Interviewer: The target is a bacterial DUF1398 domain-containing protein, with this sequence: MQEKVIRTMQECTDGSDHERISFPEVVMKLTQAGVERYHADLLRAEKIYYLPSGESHRVQAAQIEAVPAMVFTADGVAAAVRAIQTQQIRYREFCERIAQAGCVGYMVSLTGRRAVYYGRSGDSYVEPFPAAA

The starting minibinder is: SREEREELKREIRELQDELIEIYRDFMEERREEREDEDEDEDDEDEQEAARAFYYFMLYMFFYLQELLEALDREQ

Predicted structure:
């Protein structure tokens, strides 16, 4: 795996956790770097980035304070997504709110152009990107 | 020709780089405005405009990405 791709993954995690970079920039930079998808585990405080080759790279992420709710509430996740998209909140608060809605992790697929938020039960909320295809 | 394809791909990637910079500038400008104004108050029109810009920028970026992928399939 190229060093510059690893650096991009690290900068995306660090930039998000320090609220210097927003999700659209993360998506755009990772897409250009050839990243297929990544997974964020809110409880382990980590992100794992994947290439189409099957190679992967783990980056330590900031820990959330909330304990994810036992019940997954898709409407609560959707509200948090709306709030960050309208810039009412930033990434750290977003992570707290989705955990409070029952989210334990999420996957972002650059090839599938969507984010999948999921809870303890496997219930999920899918947020598609705006895409031409 | 192959040369024309590779030049077009470079141009598309440059446009993608410009979109990233435009979005970054937008976010910095909004952050500065919020710091200068009372941070508790954003009206619904500004919130919807920010969301619309978010969607438009990703839409344009992925439109260019589809062109790149189509050019790769034509080799």
């Amino acid at each position: 795996m190229q060093e510059k791709v690893i650096r991009t993954m690290q900068e995306c995690t660090d930039g998000s956790d320090h609220e210097r970079i927003s999700f659209p920039e993360v998506v755009m930079k990772l897409t250009q770097a050839g990243v297929e998808r990544y997974h964020a585990d809110l409880l382990r405080a980590e992100k794992i980035y994947y290439l189409p080759s099957g190679e992967s790279h783990r980056v330590q992420a900031a820990q959330i304070e909330a304990v994810p709710a036992m019940v997954f509430t898709a409407d609560g996740v959707a509200a948090a997504v709306r709030a960050i998209q309208t810039q009412q909140i930033r990434y750290r608060e977003f992570c707290e709110r989705i955990a409070q809605a029952g989210c334990v992790g999420y996957m972002v697929s650059l090839t599938g152009r969507r984010a999948v938020y999921y809870g303890r039960s496997g219930d999920s909320y899918v947020e598609p990107f705006p895409a031409a295809a | 020709s192959r040369e024309e394809r590779e030049e077009l791909k470079r141009e598309i990637r440059e446009l993608q780089d410009e979109l990233i910079e435009i979005y970054r500038d937008f976010m910095e400008e909004r952050r500065e405005e919020r710091e200068d104004e009372d941070e508790d108050e954003d009206d619904e029109d500004e919130q919807e405009a920010a969301r619309a810009f978010y969607y438009f920028m990703l839409y344009m970026f992925f439109y260019l990405q589809e062109l790149l992928e189509a050019l790769d399939r034509e080799q």

All structures and binding outcomes here are computed predictions, and none comes from a laboratory measurement.

What does Q16H, in the binder's first helix, do?

Designer: It is expected to make a weaker binder. Glutamine hydrogen bonds to the target's Q32, while histidine only grazes it. The rigid ring probably cannot place its polar atoms where the flexible amide does, so Q16 stays.

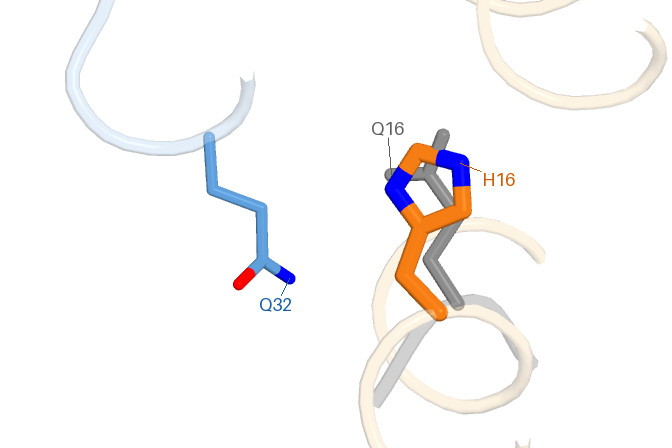
Q16H beside target Q32, with the old side chain in gray, the new one in orange and target residues in blue. Dashes in these pictures mark polar contacts in a single prediction; the text counts only contacts that most of the models share.

Interviewer: And F62M, in the second helix?

Designer: That design is expected to be a much weaker binder. Phenylalanine nestles against the target's V27, R113 and F129, and methionine keeps only R113. Both side chains are hydrophobic, but a slender chain seems a poor substitute for a broad ring here.

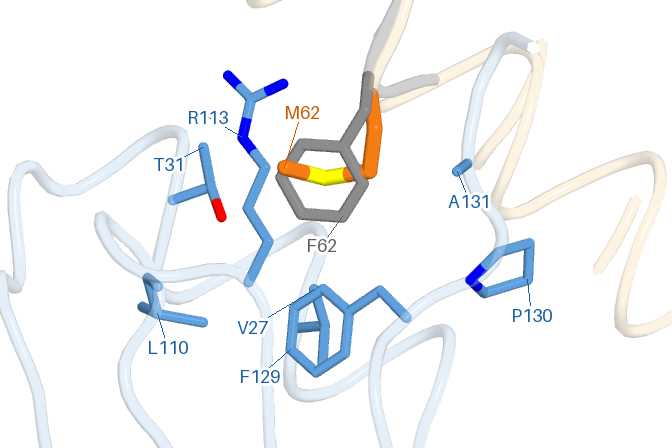
F62M among target residues including V27, R113 and F129.

Interviewer: How does I20F fare in the first helix?

Designer: A weaker binder is expected. Isoleucine lies against the target's E25, M28 and K29. Phenylalanine gives up K29, and the binder's nearby Y23 loses touch with target M28, suggesting that the larger ring disturbs the local fit.

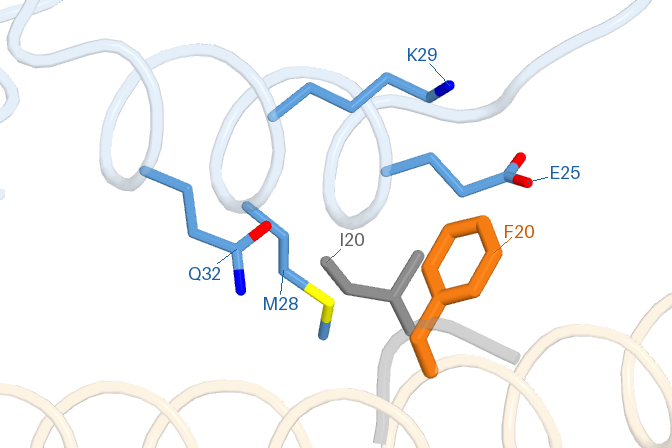
I20F with target E25, M28, K29 and Q32.

Interviewer: What about E66D, late in the second helix?

Designer: This is expected to be a stronger binder, and it becomes the best design so far. Aspartate keeps the salt bridge to the target's R113, though it loses glutamate's packing against that residue. The shorter chain may hold the charge in place with less freedom to lose. Elsewhere, binder R24 and M27 gain packing against target E25 and S22, respectively.

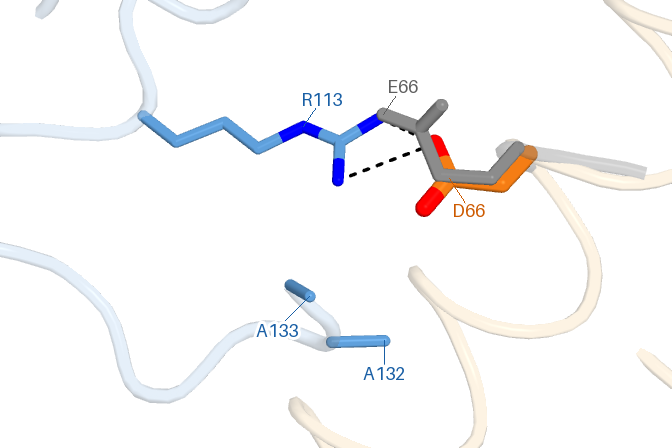
E66D with target R113, A132 and A133.

Interviewer: With D66 in place, what comes of A50I in the same helix?

Designer: The prediction is a stronger binder, so I50 joins D66 in the best design so far. Alanine meets only the target's Q87, whereas isoleucine also reaches T86. Polar residues have carbon surfaces too, and the larger branched chain plausibly covers more of them. The binder's loop residue D42 also gains a hydrogen bond to target Q88.

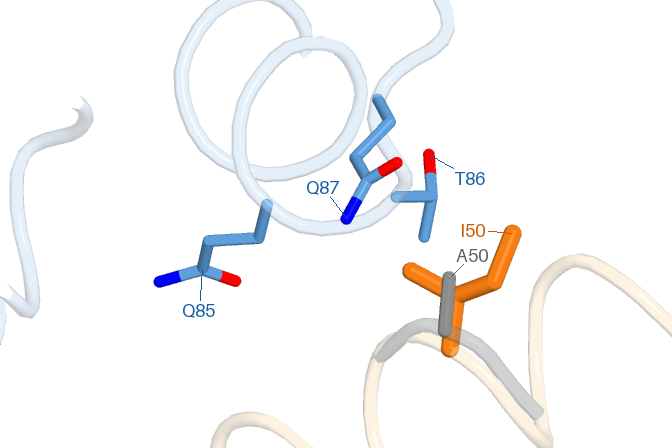
A50I with target Q85, T86 and Q87.

Interviewer: What happens with Y23H in the first helix?

Designer: It is expected to bind about as well, so Y23 stays. Histidine preserves tyrosine's contacts with the target's P24 and M28 and adds a hydrogen bond to S22. A new hydrogen bond need not bring a net gain, since both partners must give up bonds to water.

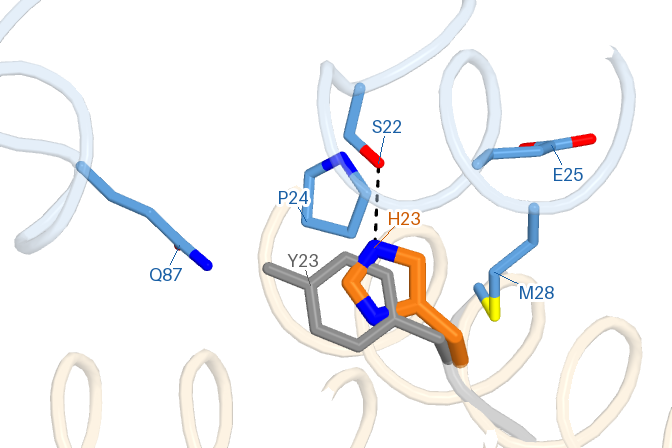
Y23H near target S22, P24 and M28.

Interviewer: And E69L, toward the end of the second helix?

Designer: Predicted binding is essentially unchanged, and the replacement is not kept. In the best design so far, E69 only brushes the target's R113, and leucine does likewise. The charge here seems to matter little.

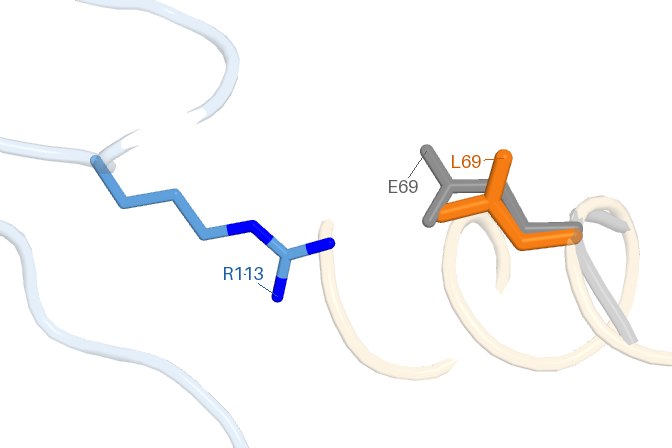
E69L beside target R113.

Interviewer: What does Q47M do, early in that helix?

Designer: It is expected to give a comparable binder, so Q47 remains. Methionine rests against the target's T86 and Q88 just as glutamine does, suggesting that a flexible chain of similar size can serve without the amide.

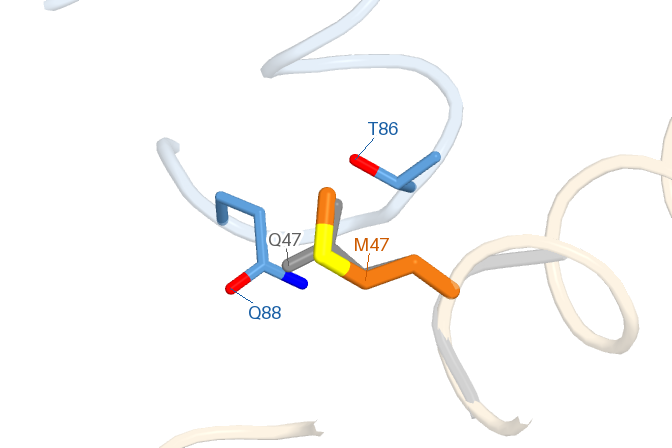
Q47M with target T86 and Q88.

Interviewer: And Q47H at the same position?

Designer: That one is expected to be a weaker binder. Histidine still meets the target's T86 and Q88, but the hydrogen bonds from binder R30 to target Q87 and binder D42 to target Q88 disappear. The ring may unsettle its surroundings in a way methionine does not.

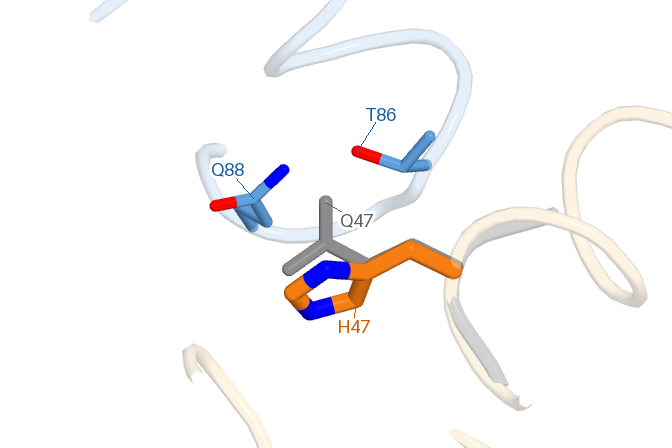
Q47H with target T86 and Q88.

Interviewer: How about L58I, midway along the second helix?

Designer: Binding is predicted to stay about level, and L58 is retained. Either isomer sits against the target's P24 and P130, so these prolines apparently tolerate a shift in branching.

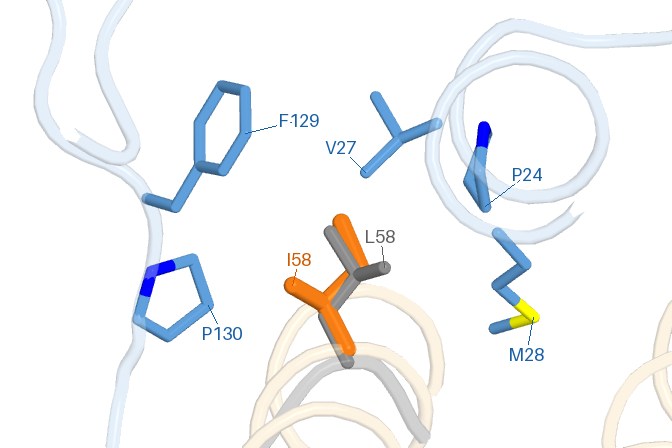
L58I among target residues including P24 and P130.

Interviewer: What comes of Q47L+F62Y, both in the second helix?

Designer: The pair is expected to make a far weaker binder. L47 keeps the target's T86 and Q88, and Y62 keeps its V27, R113 and F129, so the direct contacts don't explain the drop. Binder D42 loses its bond to target Q88, and binder R31 comes near the similarly charged target R90. Burying tyrosine's hydroxyl could also be costly, but neither replacement is tested alone.

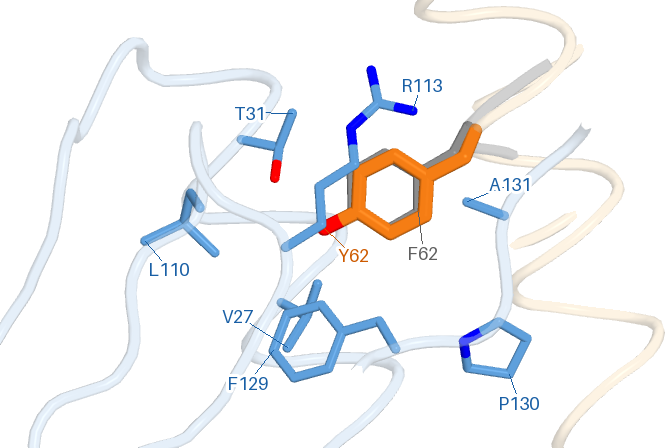
F62Y among target residues including V27, L110, R113 and F129.

Interviewer: And F26W+L58F, one in each helix?

Designer: This design is expected to be a weaker binder. F26 skims the target's Q87, while tryptophan finds no lasting contact. F58 keeps leucine's partners, target P24 and P130, and adds F23, V27 and F129. However, binder M27 loses target S22, and binder R30 loses target Q87. Extra bulk may shift the binder, though I cannot say which replacement is responsible.

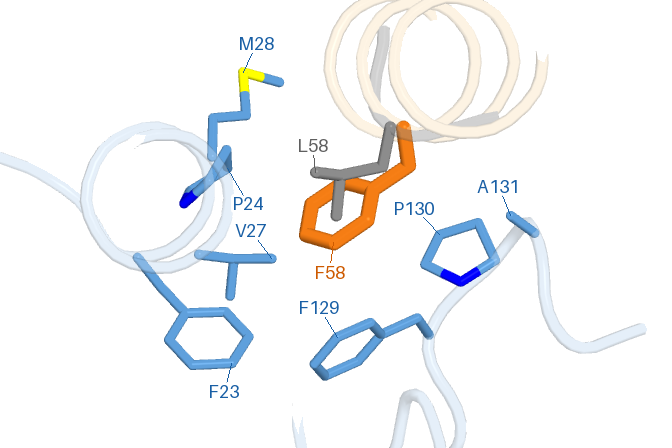
L58F near target F23, P24, V27, F129 and P130.

Interviewer: Back in the first helix, what does Y23K do?

Designer: A much weaker binder is predicted. Lysine keeps the target's P24 but loses M28, and binder I20 and D42 lose contacts too. Since histidine is tolerated here, the site probably prefers a flat, largely uncharged ring to a flexible, charged chain.

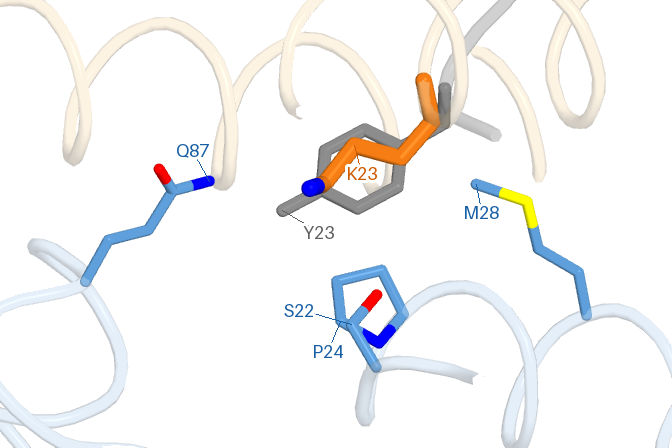
Y23K with target S22, P24, M28 and Q87.

Interviewer: What about F26Y+M27E, further along that helix?

Designer: It is expected to be a similar binder, and neither replacement is carried forward. Position 26 stays at the fringe of the target's Q87. Glutamate trades methionine's packing against target S22 and Q87 for a hydrogen bond to S22, possibly an even exchange.

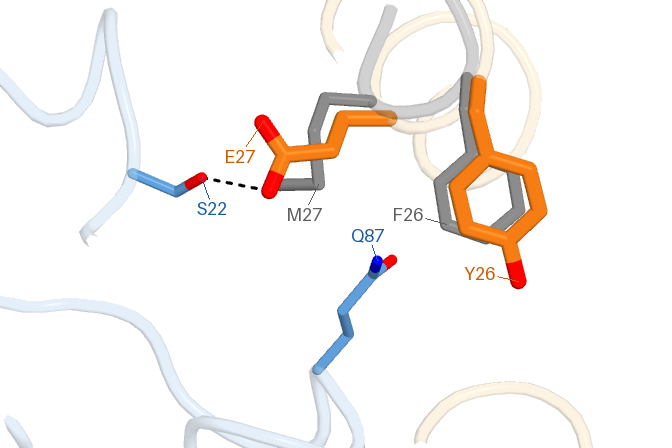
F26Y+M27E with target S22 and Q87.

Interviewer: And R13S+R34K, also in the first helix?

Designer: No real change in binding is expected, so both arginines stay. Position 13 hardly reaches the target's Q32 with either side chain, and lysine loses only a glancing contact that R34 has with target Q87. Both positions appear peripheral in this design.

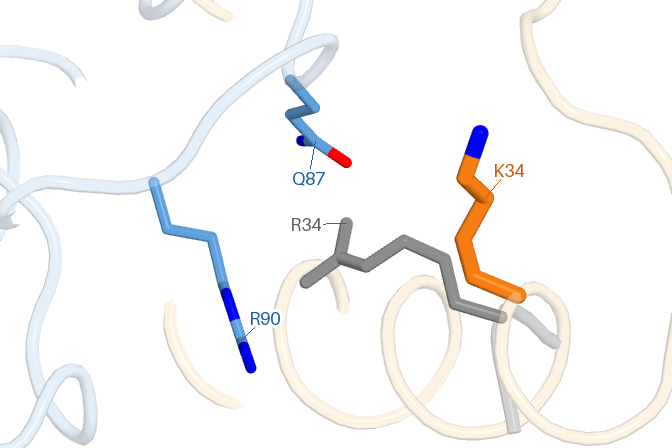
R34K with target Q87 and R90.

Interviewer: How does R51L fare in the second helix?

Designer: It should be about as strong a binder, by the prediction, and R51 stays. Leucine removes a positive charge near the target's R82 and still lies against that residue and Q85, but loses the hydrogen bond to Q85 and the contact with T86. Relief from repulsion may offset those losses.

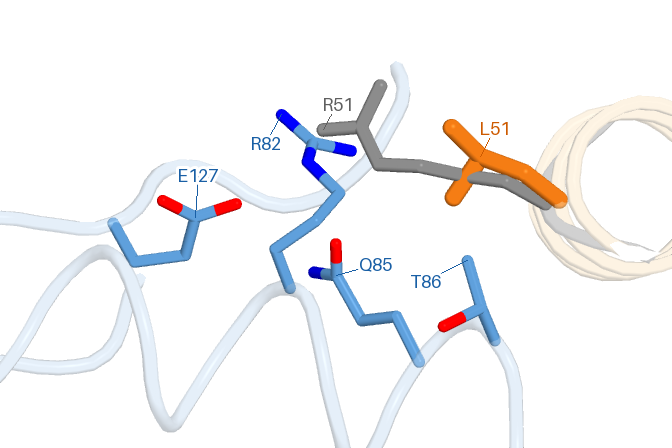
R51L with target R82, Q85, T86 and E127.

Interviewer: What happens with D17H in the first helix?

Designer: The design is expected to be a weaker binder. Aspartate accepts a hydrogen bond from the target's Q32, which histidine scarcely reaches. Together with Q16H, this suggests that Q32 rewards well-placed polar partners.

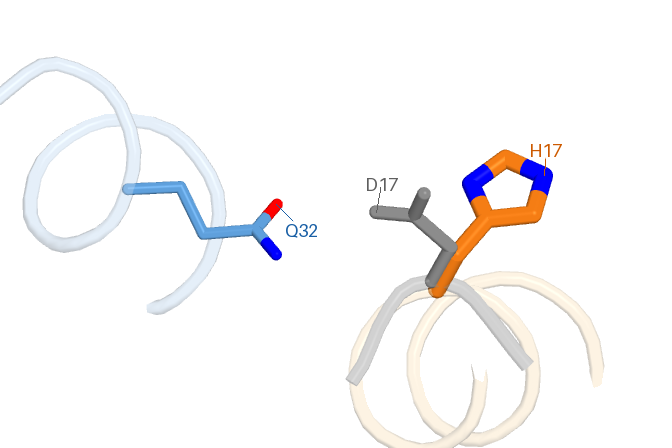
D17H beside target Q32.

Interviewer: And Y55L+M57I, in the second helix?

Designer: Together they are expected to give a stronger binder, which becomes the best design so far. Leucine keeps tyrosine's contact with the target's P130. M57 has no stable partner on the target, whereas isoleucine settles against its M28. Binder R34 also gains a hydrogen bond to target Q87. Better hydrophobic cover of M28 is a plausible reason, but the credit belongs to the pair.

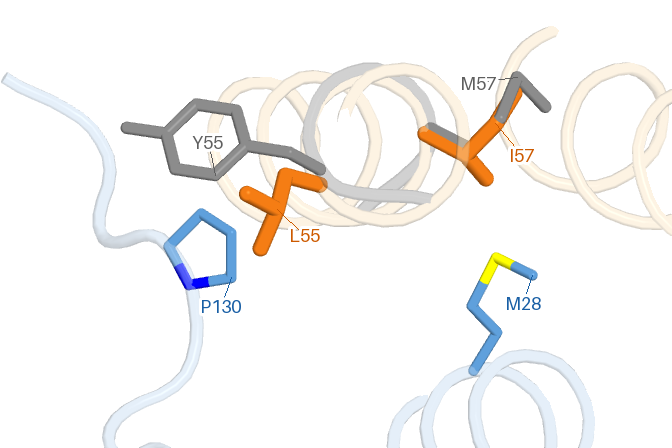
Y55L+M57I with target M28 and P130.

Interviewer: What does Q47R+Q65V do in that same helix?

Designer: It is expected to yield a weaker binder, so both glutamines stay. Arginine keeps the target's T86 and Q88, but binder D42 loses its bond to Q88. Q65 leans on target T31, while the shorter valine only skirts T31 and R113. Either replacement could account for the decline.

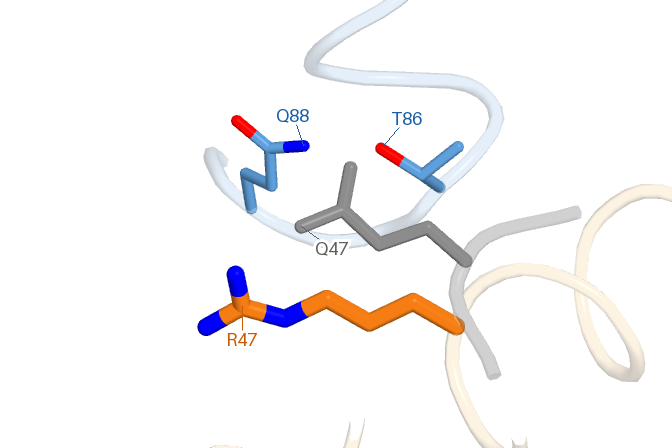
Q47R with target T86 and Q88.

Interviewer: Which design is best overall?

Designer: The one carrying A50I+Y55L+M57I+E66D, which is expected to be a much stronger binder than the start and has a confidently predicted interface. Its sequence is: SREEREELKREIRELQDELIEIYRDFMEERREEREDEDEDEDDEDEQEAIRAFYLFILYMFFYLQDLLEALDREQ

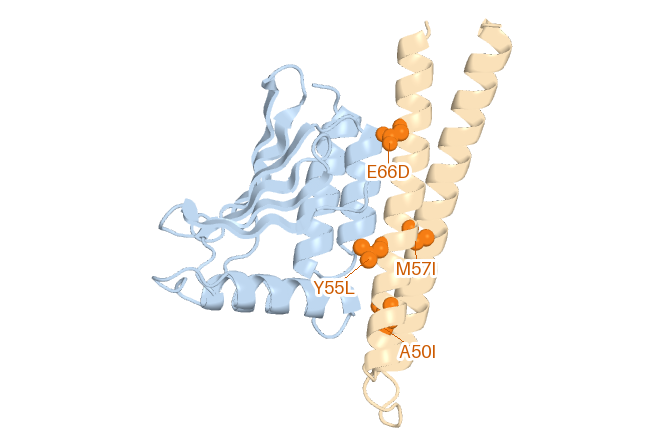
The whole final complex, with the target in pale blue, the binder in pale orange and side chains that differ from the start as orange spheres.

Interviewer: So what does this target want from a binder?

Designer: The predictions favor a closely fitted hydrophobic center. That means phenylalanine at binder position 62 against target V27, R113 and F129, a ring such as tyrosine or histidine at 23 against target P24, and leucine or isoleucine at 58 against target P24 and P130. Binder I20, I57 and F61 gather around target M28, and binder L55 meets target P130, although L55 and I57 are supported only as a pair.

Around that center, they favor aspartate at binder position 66 for target R113, isoleucine at 50 for target T86 and Q87, and hydrogen-bonding partners at 16 and 17 for target Q32. Binder position 47 accepts glutamine or methionine, while 13, 34, 51 and 69 tolerate the replacements tried.

They argue against histidine at binder positions 16, 17 or 47, phenylalanine at 20, and especially lysine at 23 or methionine at 62. F62Y and L58F are suspect, though each appears only alongside another replacement. Added bulk seems most useful where it reaches new surface while leaving neighboring contacts intact.